Biochemist: The target is an ArsR family transcriptional regulator from Euryarchaeota, possibly a single domain of it: MKKETIDLFFSTKTLQIFLKMDEEDYVANIRHKVGCMYSYTTAKMRAFEKLGLVTSERKGRVVWYKLTDRGRVLREKLKDLVEG

The starting antibody Fv, numbered sequentially along its heavy (H:) and light (L:) chains, is: VH: QVQLQESGPGLVKPSETLSLTCTVSGGSVSESRVEWGWIRQPPGKGLEWIGSIDDTGKAPYNPSLKSRVTISVDTSKNQFSLKMNSMTAADTAVYYCARFKIEDVNGDPENPLFFVDYWGQGTLVTVSS VL: QSALTQPPSVSGAPGQRVAISCTGSSADVGMSNYVHWYQQLPRTAPKLLIYGNSNRPSGVPDRFSGSQSGTSASLVITGLQPEDEADYFCQSDDLLNLAVVFGTGTKVTVL

The predicted pose of the binder on its target:
């Protein structure tokens, strides 16, 4: 696992953002579910995109994030580690 | 220059369906980066967004109204429309059609501006009780 | 339903400064930080006055200005004139419910 990926997921809030997002989701909904700052959530979603874990698409006036195949695989592994 | 004109009945009976049309001139209902929508104002009261529709046909609605509201586009007539079911006296209001502009913000691409740049003149709809 | 709260009324003499607050514009409570303002003269449709907190469209006098900080936006009218007597509404987005929200409205009275 790359150092940047490890560093990112050492935060409980970052992990919660990644685990609690729906397959397709938007920042306002994710931050509501996690209970963290909007700007923090936005920064983490952009970091996930830079790492290839999600992609983004503007649909109308809302930016939607979608898990990539790599993101889904990592999320399943992290869920097993945390929830198992 | 875009102009918006509401048309439809000024009087609706309780429980019936309101049907309003907005004719767009000086622009196209198929324009990207805008939404075409409806806003209402009860006499002497504030503004309430009803819903809007984009160029792909996706139509977000006010959550409190969405069960009885439909917004649609007729590209051949360059019009968009509002249907609102089960009208009551509480729905008596001036109904405005509107163009909502989507404008990107440098450094904040996830949070575009969304505001009304063109308003119709408004049409009073009275629901007789 | 999310809300943007405005004072019901403000007043001033010609030439004075008035300010209108619009509270609730914070992404951390699910509302966009970007606030827009509309002027509604008596018996007319609203018109755009300020967009994106502080941008003034062409044709709007420079005595109208806007700002946003924290959870609140402000519309300021300097050099108040009789024609400024109108209702003023702020507007933003409910980012959680993907809805448009208007403020409660403020009547400006010119004394």
């Amino acid at each position: 696992m790359k150092k940047e990926t490890i560093d990112l997921f050492f935060s409980t809030k970052t992990l919660q953002i990644f685990l609690k997002m729906d397959e397709e989701d938007y920042v306002a909904n994710i931050r509501h579910k996690v209970g963290c700052m909007y700007s923090y959530t936005t920064a983490k979603m952009r970091a996930f995109e830079k790492l290839g874990l999600v992609t983004s698409e503007r649909k109308g006036r809302v930016v939607w994030y979608k898990l990539t195949d790599r993101g889904r695989v990592l999320r399943e592994k992290l869920k097993d580690l945390v929830e198992g | 220059q875009v102009q918006l004109q509401e048309s439809g009945p000024g009087l609706v009976k309780p429980s019936e369906t309101l049907s309003l049309t907005c004719t767009v001139s000086g622009g196209s209902v198929s324009e990207s980066r805008v939404e075409w929508g409806w806003i209402r104002q009860p006499p002497g009261k504030g503004l309430e967004w009803i819903g809007s529709i984009d160029d792909t046909g996706k139509a977000p609605y006010n959550p409190s109204l969405k069960s009885r509201v439909t917004i649609s586009v007729d590209t051949s007539k360059n019009q968009f429309s509002l249907k609102m079911n089960s009208m009551t006296a509480a729905d008596t209001a001036v109904y405005y059609c509107a163009r909502f502009k989507i404008e990107d913000v440098n450094g904040d691409p996830e949070n575009p501006l969304f505001f009304v740049d063109y308003w119709g003149q408004g049409t009073l709809v009275t629901v007789s009780s | 339903q999310s809300a943007l709260t405005q004072p019901p009324s403000v007043s001033g003499a010609p030439g004075q400064r008035v300010a209108i607050s619009c509270t609730g514009s914070s992404a951390d409570v699910g509302m966009s930080n970007y606030v827009h303002w509309y002027q509604q003269l008596p018996r007319t449709a609203p018109k755009l006055l300020i967009y994106g907190n502080s941008n003034r469209p062409s044709g709007v006098p420079d005595r109208f200005s806007g700002s946003q900080s924290g959870t609140s936006a402000s519309l300021v009218i300097t050099g108040l004139q009789p024609e400024d007597e109108a209702d003023y509404f702020c507007q933003s987005d409910d980012l959680l419910n993907l809805a448009v929200v208007f403020g409660t409205g403020t009547k400006v009275t010119v004394l």

Structural biologist: Every structure and binding outcome here is a prediction, with no measurement behind it.

Biochemist: Is L:D28->Q a gain or a loss for binding?

Structural biologist: A large predicted loss, so the starting design remains the running best. In CDR-L1, the aspartate rests against the target's M37 and makes hydrogen bonds involving backbone atoms with R31 and Y38. The glutamine candidate has no reliable pose, so I can only suspect that the shorter, charged side chain suits this spot.

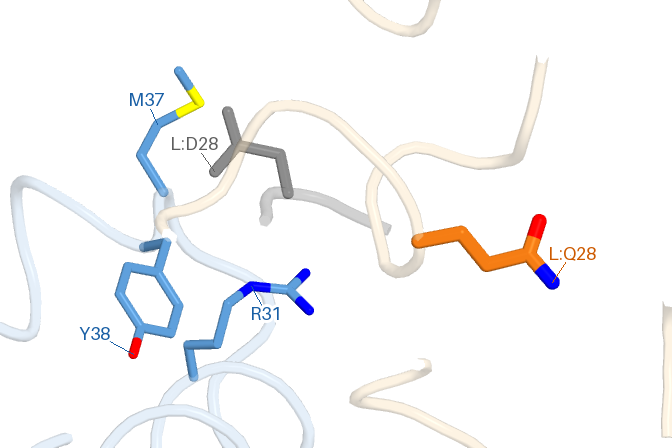
L:D28->Q overlaid on the earlier design's pose near R31, M37 and Y38, with the old side chain gray, the new one orange and target residues blue. Throughout, dashed lines are the polar contacts of just the one model drawn; the text counts only contacts that most of the models share.

Biochemist: What would you expect H:K58->F to do to binding strength?

Structural biologist: Probably strengthen it, and this becomes the running best. The CDR-H2 lysine only grazes the target's W64, whereas phenylalanine lies against K59, V62 and W64. H:E35 also gains a hydrogen bond to the R61 backbone, and H:E110 a backbone hydrogen bond to Y38. The ring plausibly covers this greasy patch better while removing a positive charge near K59.

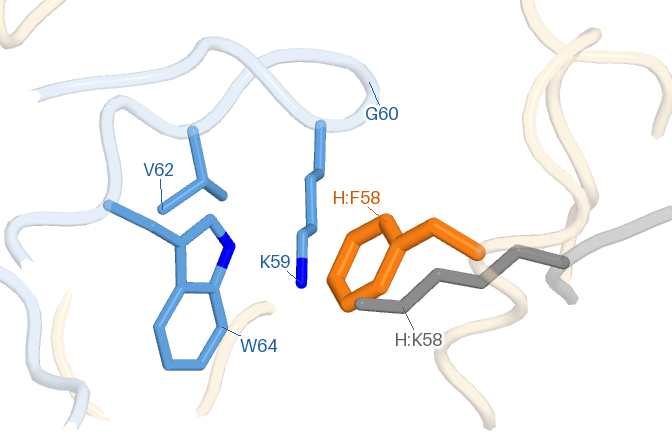
H:K58->F with target residues K59, G60, V62 and W64.

Biochemist: What is the expected affinity change for H:D54->E?

Structural biologist: A decrease, so we keep aspartate. Both CDR-H2 side chains hydrogen-bond to the backbone of the target's G60, but glutamate no longer nestles against that residue, and H:E35 loses its bond to the R61 backbone. The extra methylene may be too much beside this tight turn.

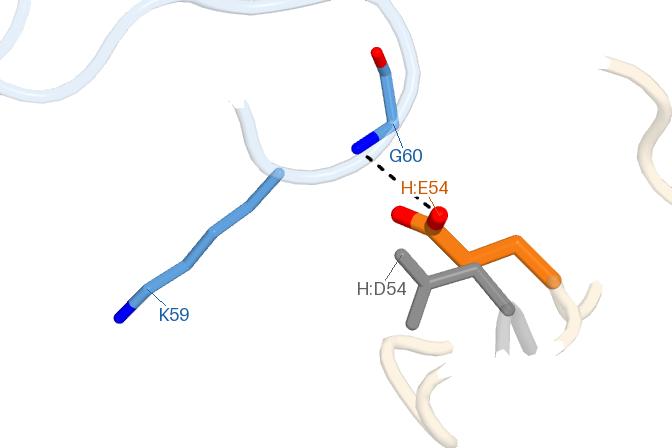
H:D54->E with target residues K59 and G60.

Biochemist: Could L:L96->W weaken the interaction?

Structural biologist: Yes, the predictions say it does, and leucine stays. This CDR-L3 leucine sits against N29 and H32 on a target helix. Tryptophan retains the H32 contact and the backbone hydrogen bond to Y26 but loses N29, suggesting that a broad, flat ring fits the helix surface less well.

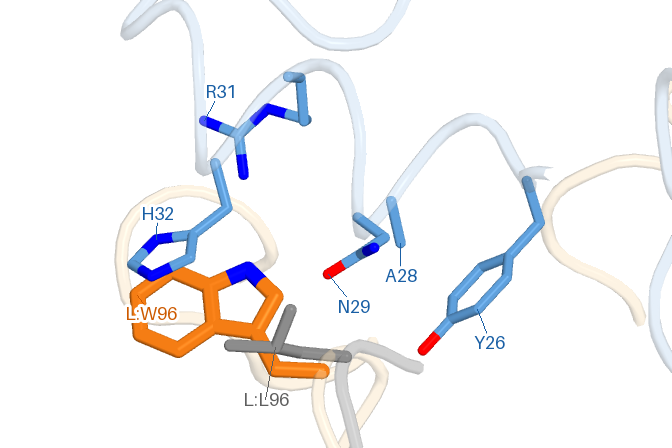
L:L96->W with target residues Y26, A28, N29, R31 and H32.

Biochemist: Do H:R33->Y and H:P112->T together do anything to binding?

Structural biologist: Yes, they are predicted to strengthen it, and both join the running best. In CDR-H1, arginine puts a positive charge near the target's R58, while tyrosine packs against it. In CDR-H3, threonine only brushes R58 and R61, where proline leaned on R61. H:D108 gains a salt bridge to R46, and H:E110 trades its packing and backbone bond with Y38 for a side-chain hydrogen bond. Relief of repulsion is plausible, but neither change can be credited alone.

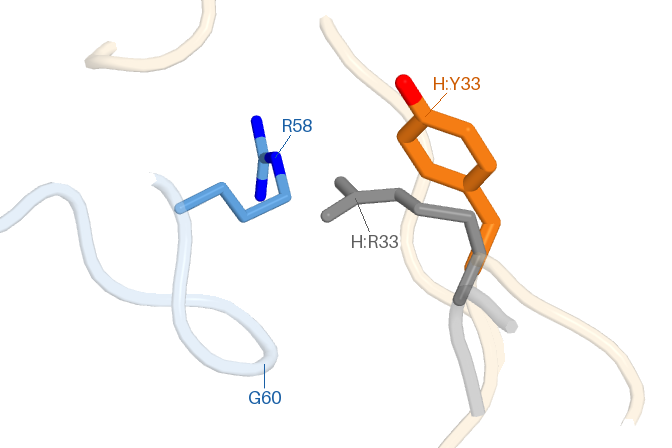
H:R33->Y with target residues R58 and G60.

Biochemist: Tell me plainly whether H:D108->S helps or harms binding.

Structural biologist: It harms predicted binding, so aspartate stays. The CDR-H3 salt bridge to the target's R46 becomes a hydrogen bond. H:E110 picks up a salt bridge to R46 but gives up its bond to Y38. I infer that two acids serve these two partners better than one.

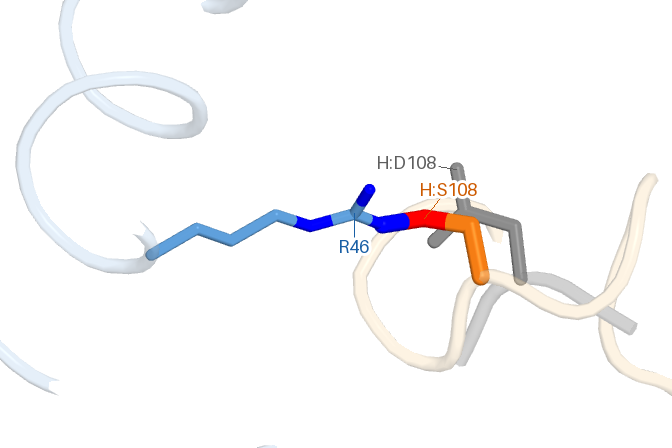
H:D108->S with target residue R46.

Biochemist: Do you see L:L98->W as a gain or a loss?

Structural biologist: A large loss in the predictions, and it is dropped. Like leucine, tryptophan at this CDR-L3 position touches the target's Y26 and V62 and keeps a backbone hydrogen bond to R61. It even reaches W64. The contacts don't explain the result, though the bulk may be hard to accommodate.

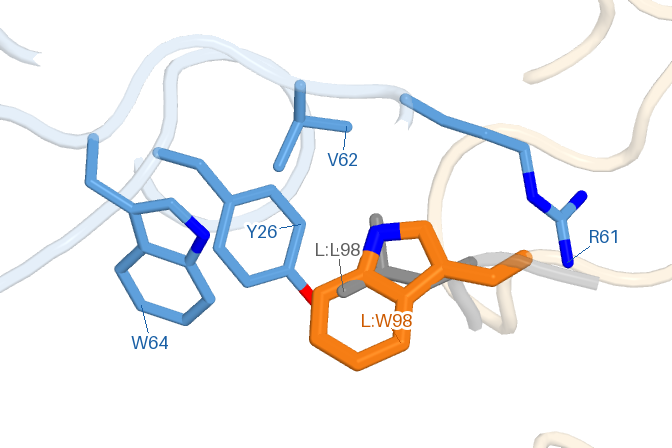
L:L98->W with target residues Y26, R61, V62 and W64.

Biochemist: What should H:F58->Y do to binding, if anything?

Structural biologist: Probably nothing, so the running best keeps phenylalanine. Either ring lies against the target's K59 and W64, and the hydroxyl finds no new partner. The shared aromatic face seems to be what counts.

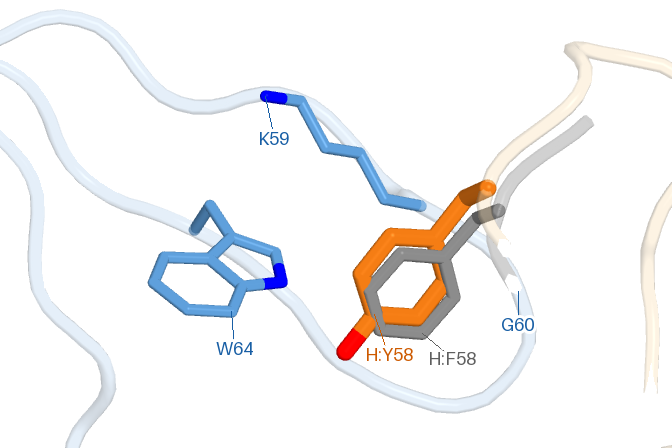
H:F58->Y with target residues K59, G60 and W64.

Biochemist: How is affinity expected to move with L:G30->D?

Structural biologist: Upward, making this the running best. The CDR-L1 glycine has no lasting contact with the target, but aspartate forms a salt bridge with the helix residue R31. L:L95 loses its packing against Y38, a cost that the new charge pair apparently outweighs.

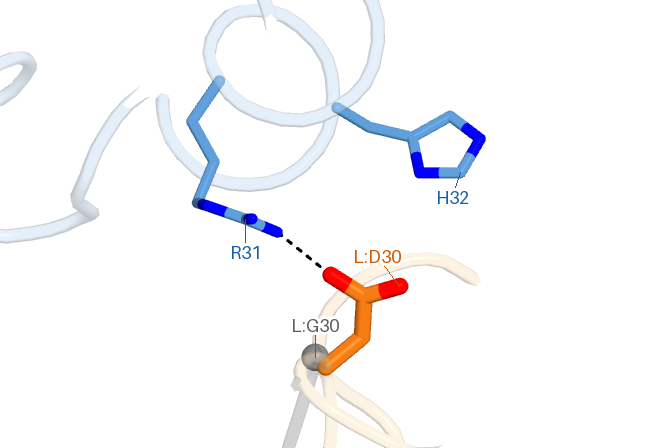
L:G30->D with target residues R31 and H32.

Biochemist: Could H:I102->L weaken binding?

Structural biologist: Yes, sharply in the predictions, so isoleucine stays. From CDR-H3 it presses against the target's G60 and R61. Leucine holds only R61, and H:E35 also loses its packing on G60. The two side chains are isomers, so branching close to the backbone probably matters for fitting this turn.

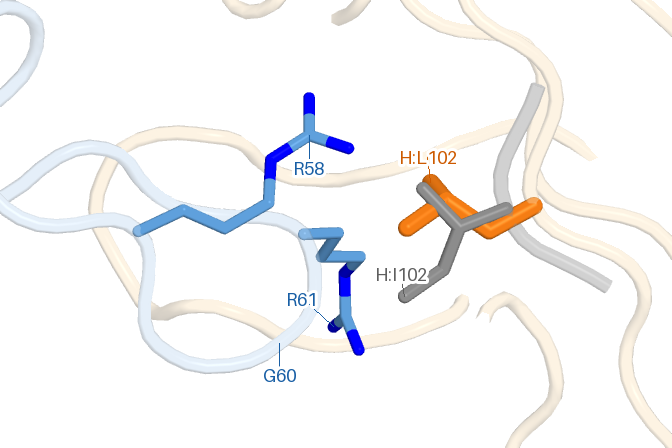
H:I102->L with target residues R58, G60 and R61.

Biochemist: Does H:S52->G affect binding at all?

Structural biologist: Yes, it is predicted to weaken it, and we keep serine. That CDR-H2 residue only skims the target's R61, and glycine has no stable contact. Although H:F58 picks up V62, H:E35 loses both its G60 packing and its bond to the R61 backbone. Serine may work indirectly by positioning that glutamate.

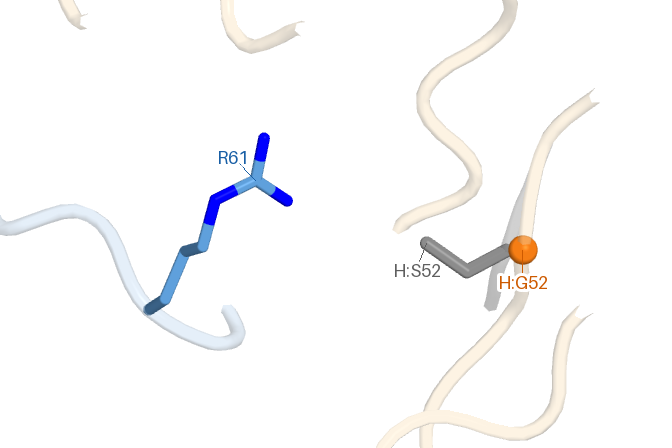
H:S52->G with target residue R61.

Biochemist: Does pairing H:P109->Q with H:T112->D help or harm?

Structural biologist: It harms predicted binding greatly, and neither is kept. Glutamine touches the target's V63 as proline does, and aspartate turns threonine's faint contact into a salt bridge with R58. The H:G107 backbone bonds to R46, and L:L95 regains Y38. But the salt bridges from H:D104 to R58 and H:D108 to R46 vanish, as does the H:E110 bond to Y38. CDR-H3 seems to rearrange, though I can't assign that to one change.

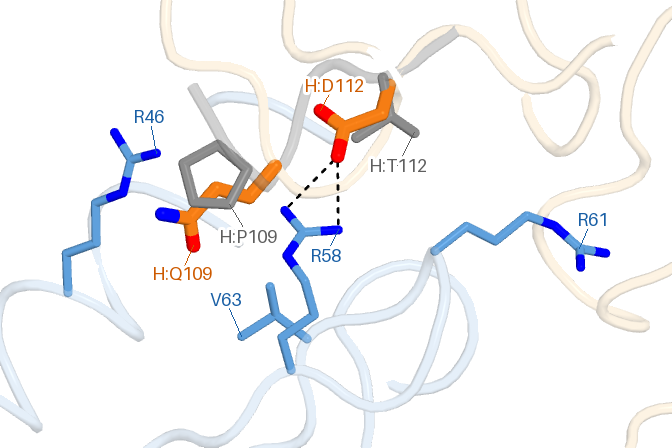
H:P109->Q and H:T112->D with target residues R46, R58, R61 and V63.

Biochemist: Gain or loss for H:D54->S?

Structural biologist: Seemingly neither; the prediction is a wash, and aspartate stays. Serine gives up the hydrogen bond to the target's G60 and hardly reaches it, while H:F58 gains contact with V62. Taken with the glutamate result, this suggests that the position tolerates a shorter side chain more readily than a longer one.

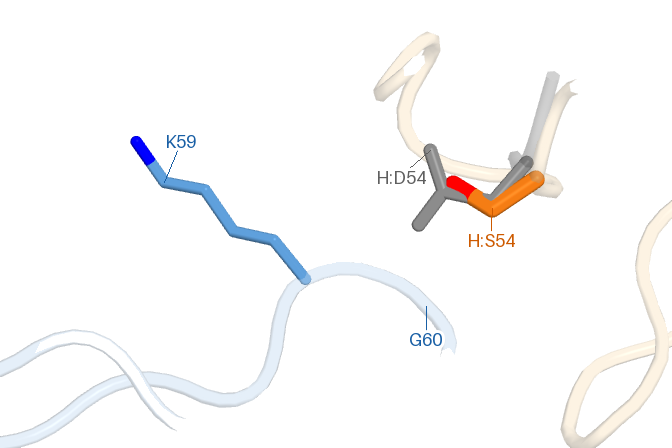
H:D54->S with target residues K59 and G60.

Biochemist: What do you expect from H:P109->R?

Structural biologist: Probably weaker binding, so proline stays. Arginine keeps the contact with the target's V63 and adds a salt bridge to E49, a hydrogen bond to S56 and a backbone bond to R58. Those additions don't account for a loss. Both candidates that replace this proline fare worse, so its rigidity may help shape CDR-H3.

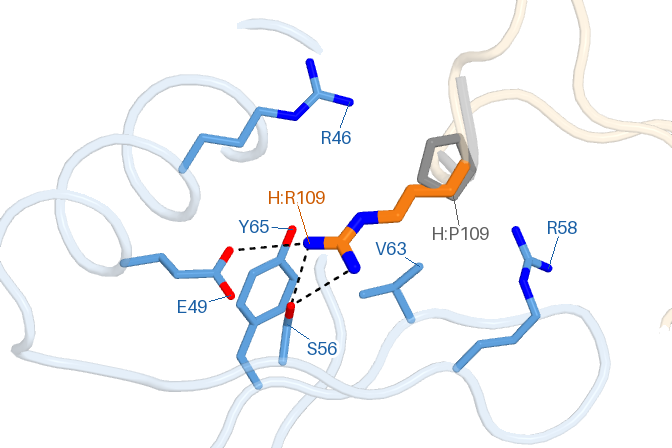
H:P109->R with target residues R46, E49, S56, R58, V63 and Y65.

Biochemist: What is the expected effect of H:F114->E on affinity?

Structural biologist: A large decrease, and it isn't carried forward. The CDR-H3 phenylalanine lies against the target's R61. Glutamate does too, adding a salt bridge, and H:T112 bonds to the R61 backbone. However, H:P109 loses V63, and H:E110 loses V27 and its bond to Y38. The ring may brace the loop, and with H:E35 and L:D93 already near R61, another acid may crowd like charges.

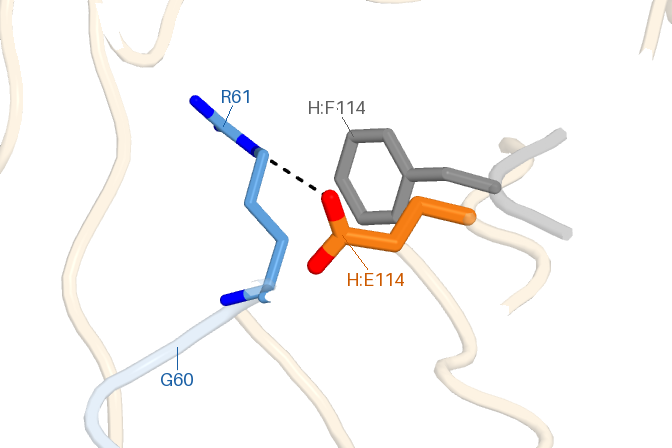
H:F114->E with target residues G60 and R61.

Biochemist: Could H:F58->M with L:L95->V weaken the interaction?

Structural biologist: Yes, that is the prediction, so both are dropped. Methionine keeps the target's K59 but loses W64. In CDR-L3, valine settles against A28, where leucine only grazes Y26, A28 and Y38. Losing the aromatic contact would fit the earlier results at H:58, but this pair doesn't isolate it.

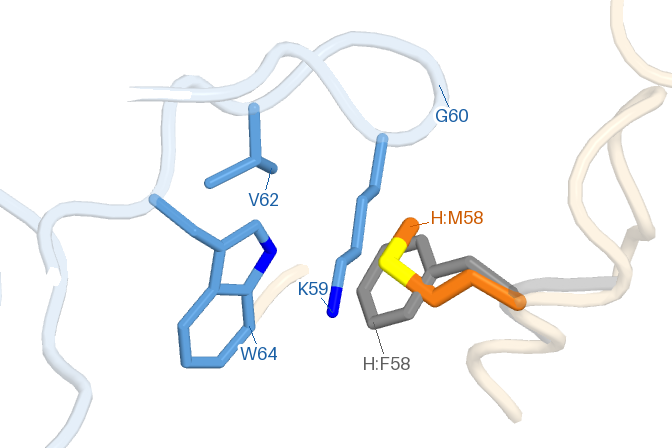
H:F58->M with target residues K59, G60, V62 and W64.

Biochemist: Does L:L95->F do anything to binding?

Structural biologist: Yes, it weakens modelled binding, and leucine stays. Phenylalanine makes the same glancing contacts with the target's Y26, A28 and Y38, while L:L96 loses N29 and H:E110 loses V27. The ring seems to unsettle its neighbours without gaining any grip itself.

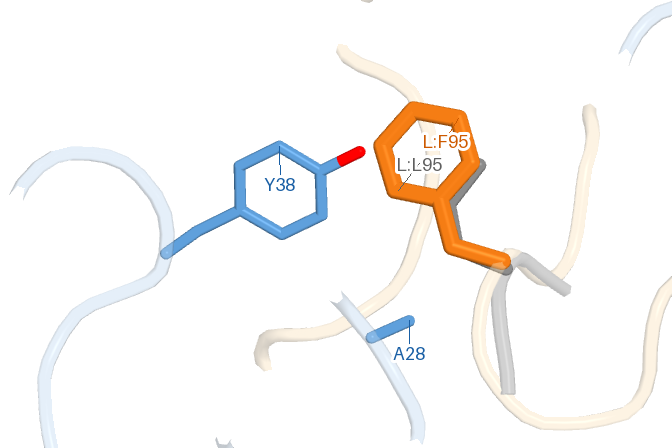
L:L95->F with target residues A28 and Y38.

Biochemist: Do H:T56->S and L:N97->R together help or harm?

Structural biologist: Neither, really, in the predictions, so the running best stands. In CDR-H2, threonine brushes the target's R58 and K59, and serine only K59. Neither asparagine nor arginine at the CDR-L3 position holds a contact. Both sites appear peripheral.

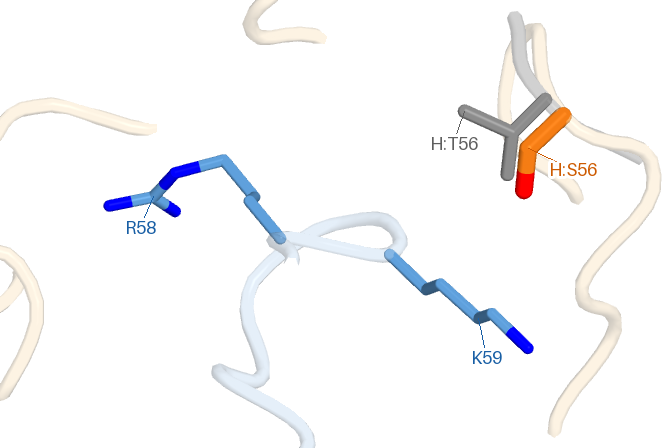
H:T56->S with target residues R58 and K59.

Biochemist: Which design is best overall?

Structural biologist: The one carrying H:R33->Y, H:K58->F, H:P112->T and L:G30->D. It has a confidently modelled interface and is predicted to bind far better than the start: VH: QVQLQESGPGLVKPSETLSLTCTVSGGSVSESYVEWGWIRQPPGKGLEWIGSIDDTGFAPYNPSLKSRVTISVDTSKNQFSLKMNSMTAADTAVYYCARFKIEDVNGDPENTLFFVDYWGQGTLVTVSS VL: QSALTQPPSVSGAPGQRVAISCTGSSADVDMSNYVHWYQQLPRTAPKLLIYGNSNRPSGVPDRFSGSQSGTSASLVITGLQPEDEADYFCQSDDLLNLAVVFGTGTKVTVL

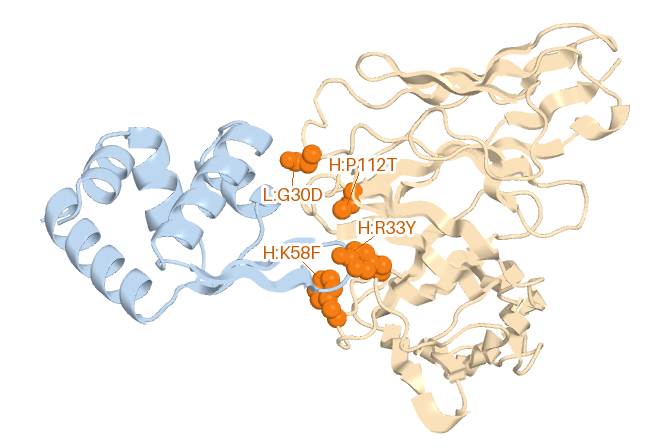
The whole final complex, with the target pale blue, the binder pale orange and side chains that differ from the start as orange spheres.

Biochemist: What does this target want from a binder?

Structural biologist: The predictions favor a close fit around its hairpin, from R58 to Y65, with acids facing its arginines. H:E35 and L:D93 pair with R61, H:D104 with R58, H:D108 with R46 and L:D30 with R31. H:E110 hydrogen-bonds to Y38 and Y65, and L:D28 is best left as aspartate.

They also favor aromatic rings at H:58 against K59 and W64 and at H:114 against R61, along with tyrosine at H:33 beside R58, though that arrived in a pair of changes. The G60 turn suits isoleucine at H:102 and a short side chain at H:54. Serine at H:52 and proline at H:109 seem to provide support, while leucines suit L:96 against N29 and H32 and L:98 against Y26 and V62.

They argue against large rings at L:95, L:96 and L:98, and probably against positive charges beside R58 and K59. Nor is an extra salt bridge enough by itself: the candidates that add one at H:109, H:112 or H:114 are all predicted to bind worse, so a new contact has to be weighed against what it may disturb.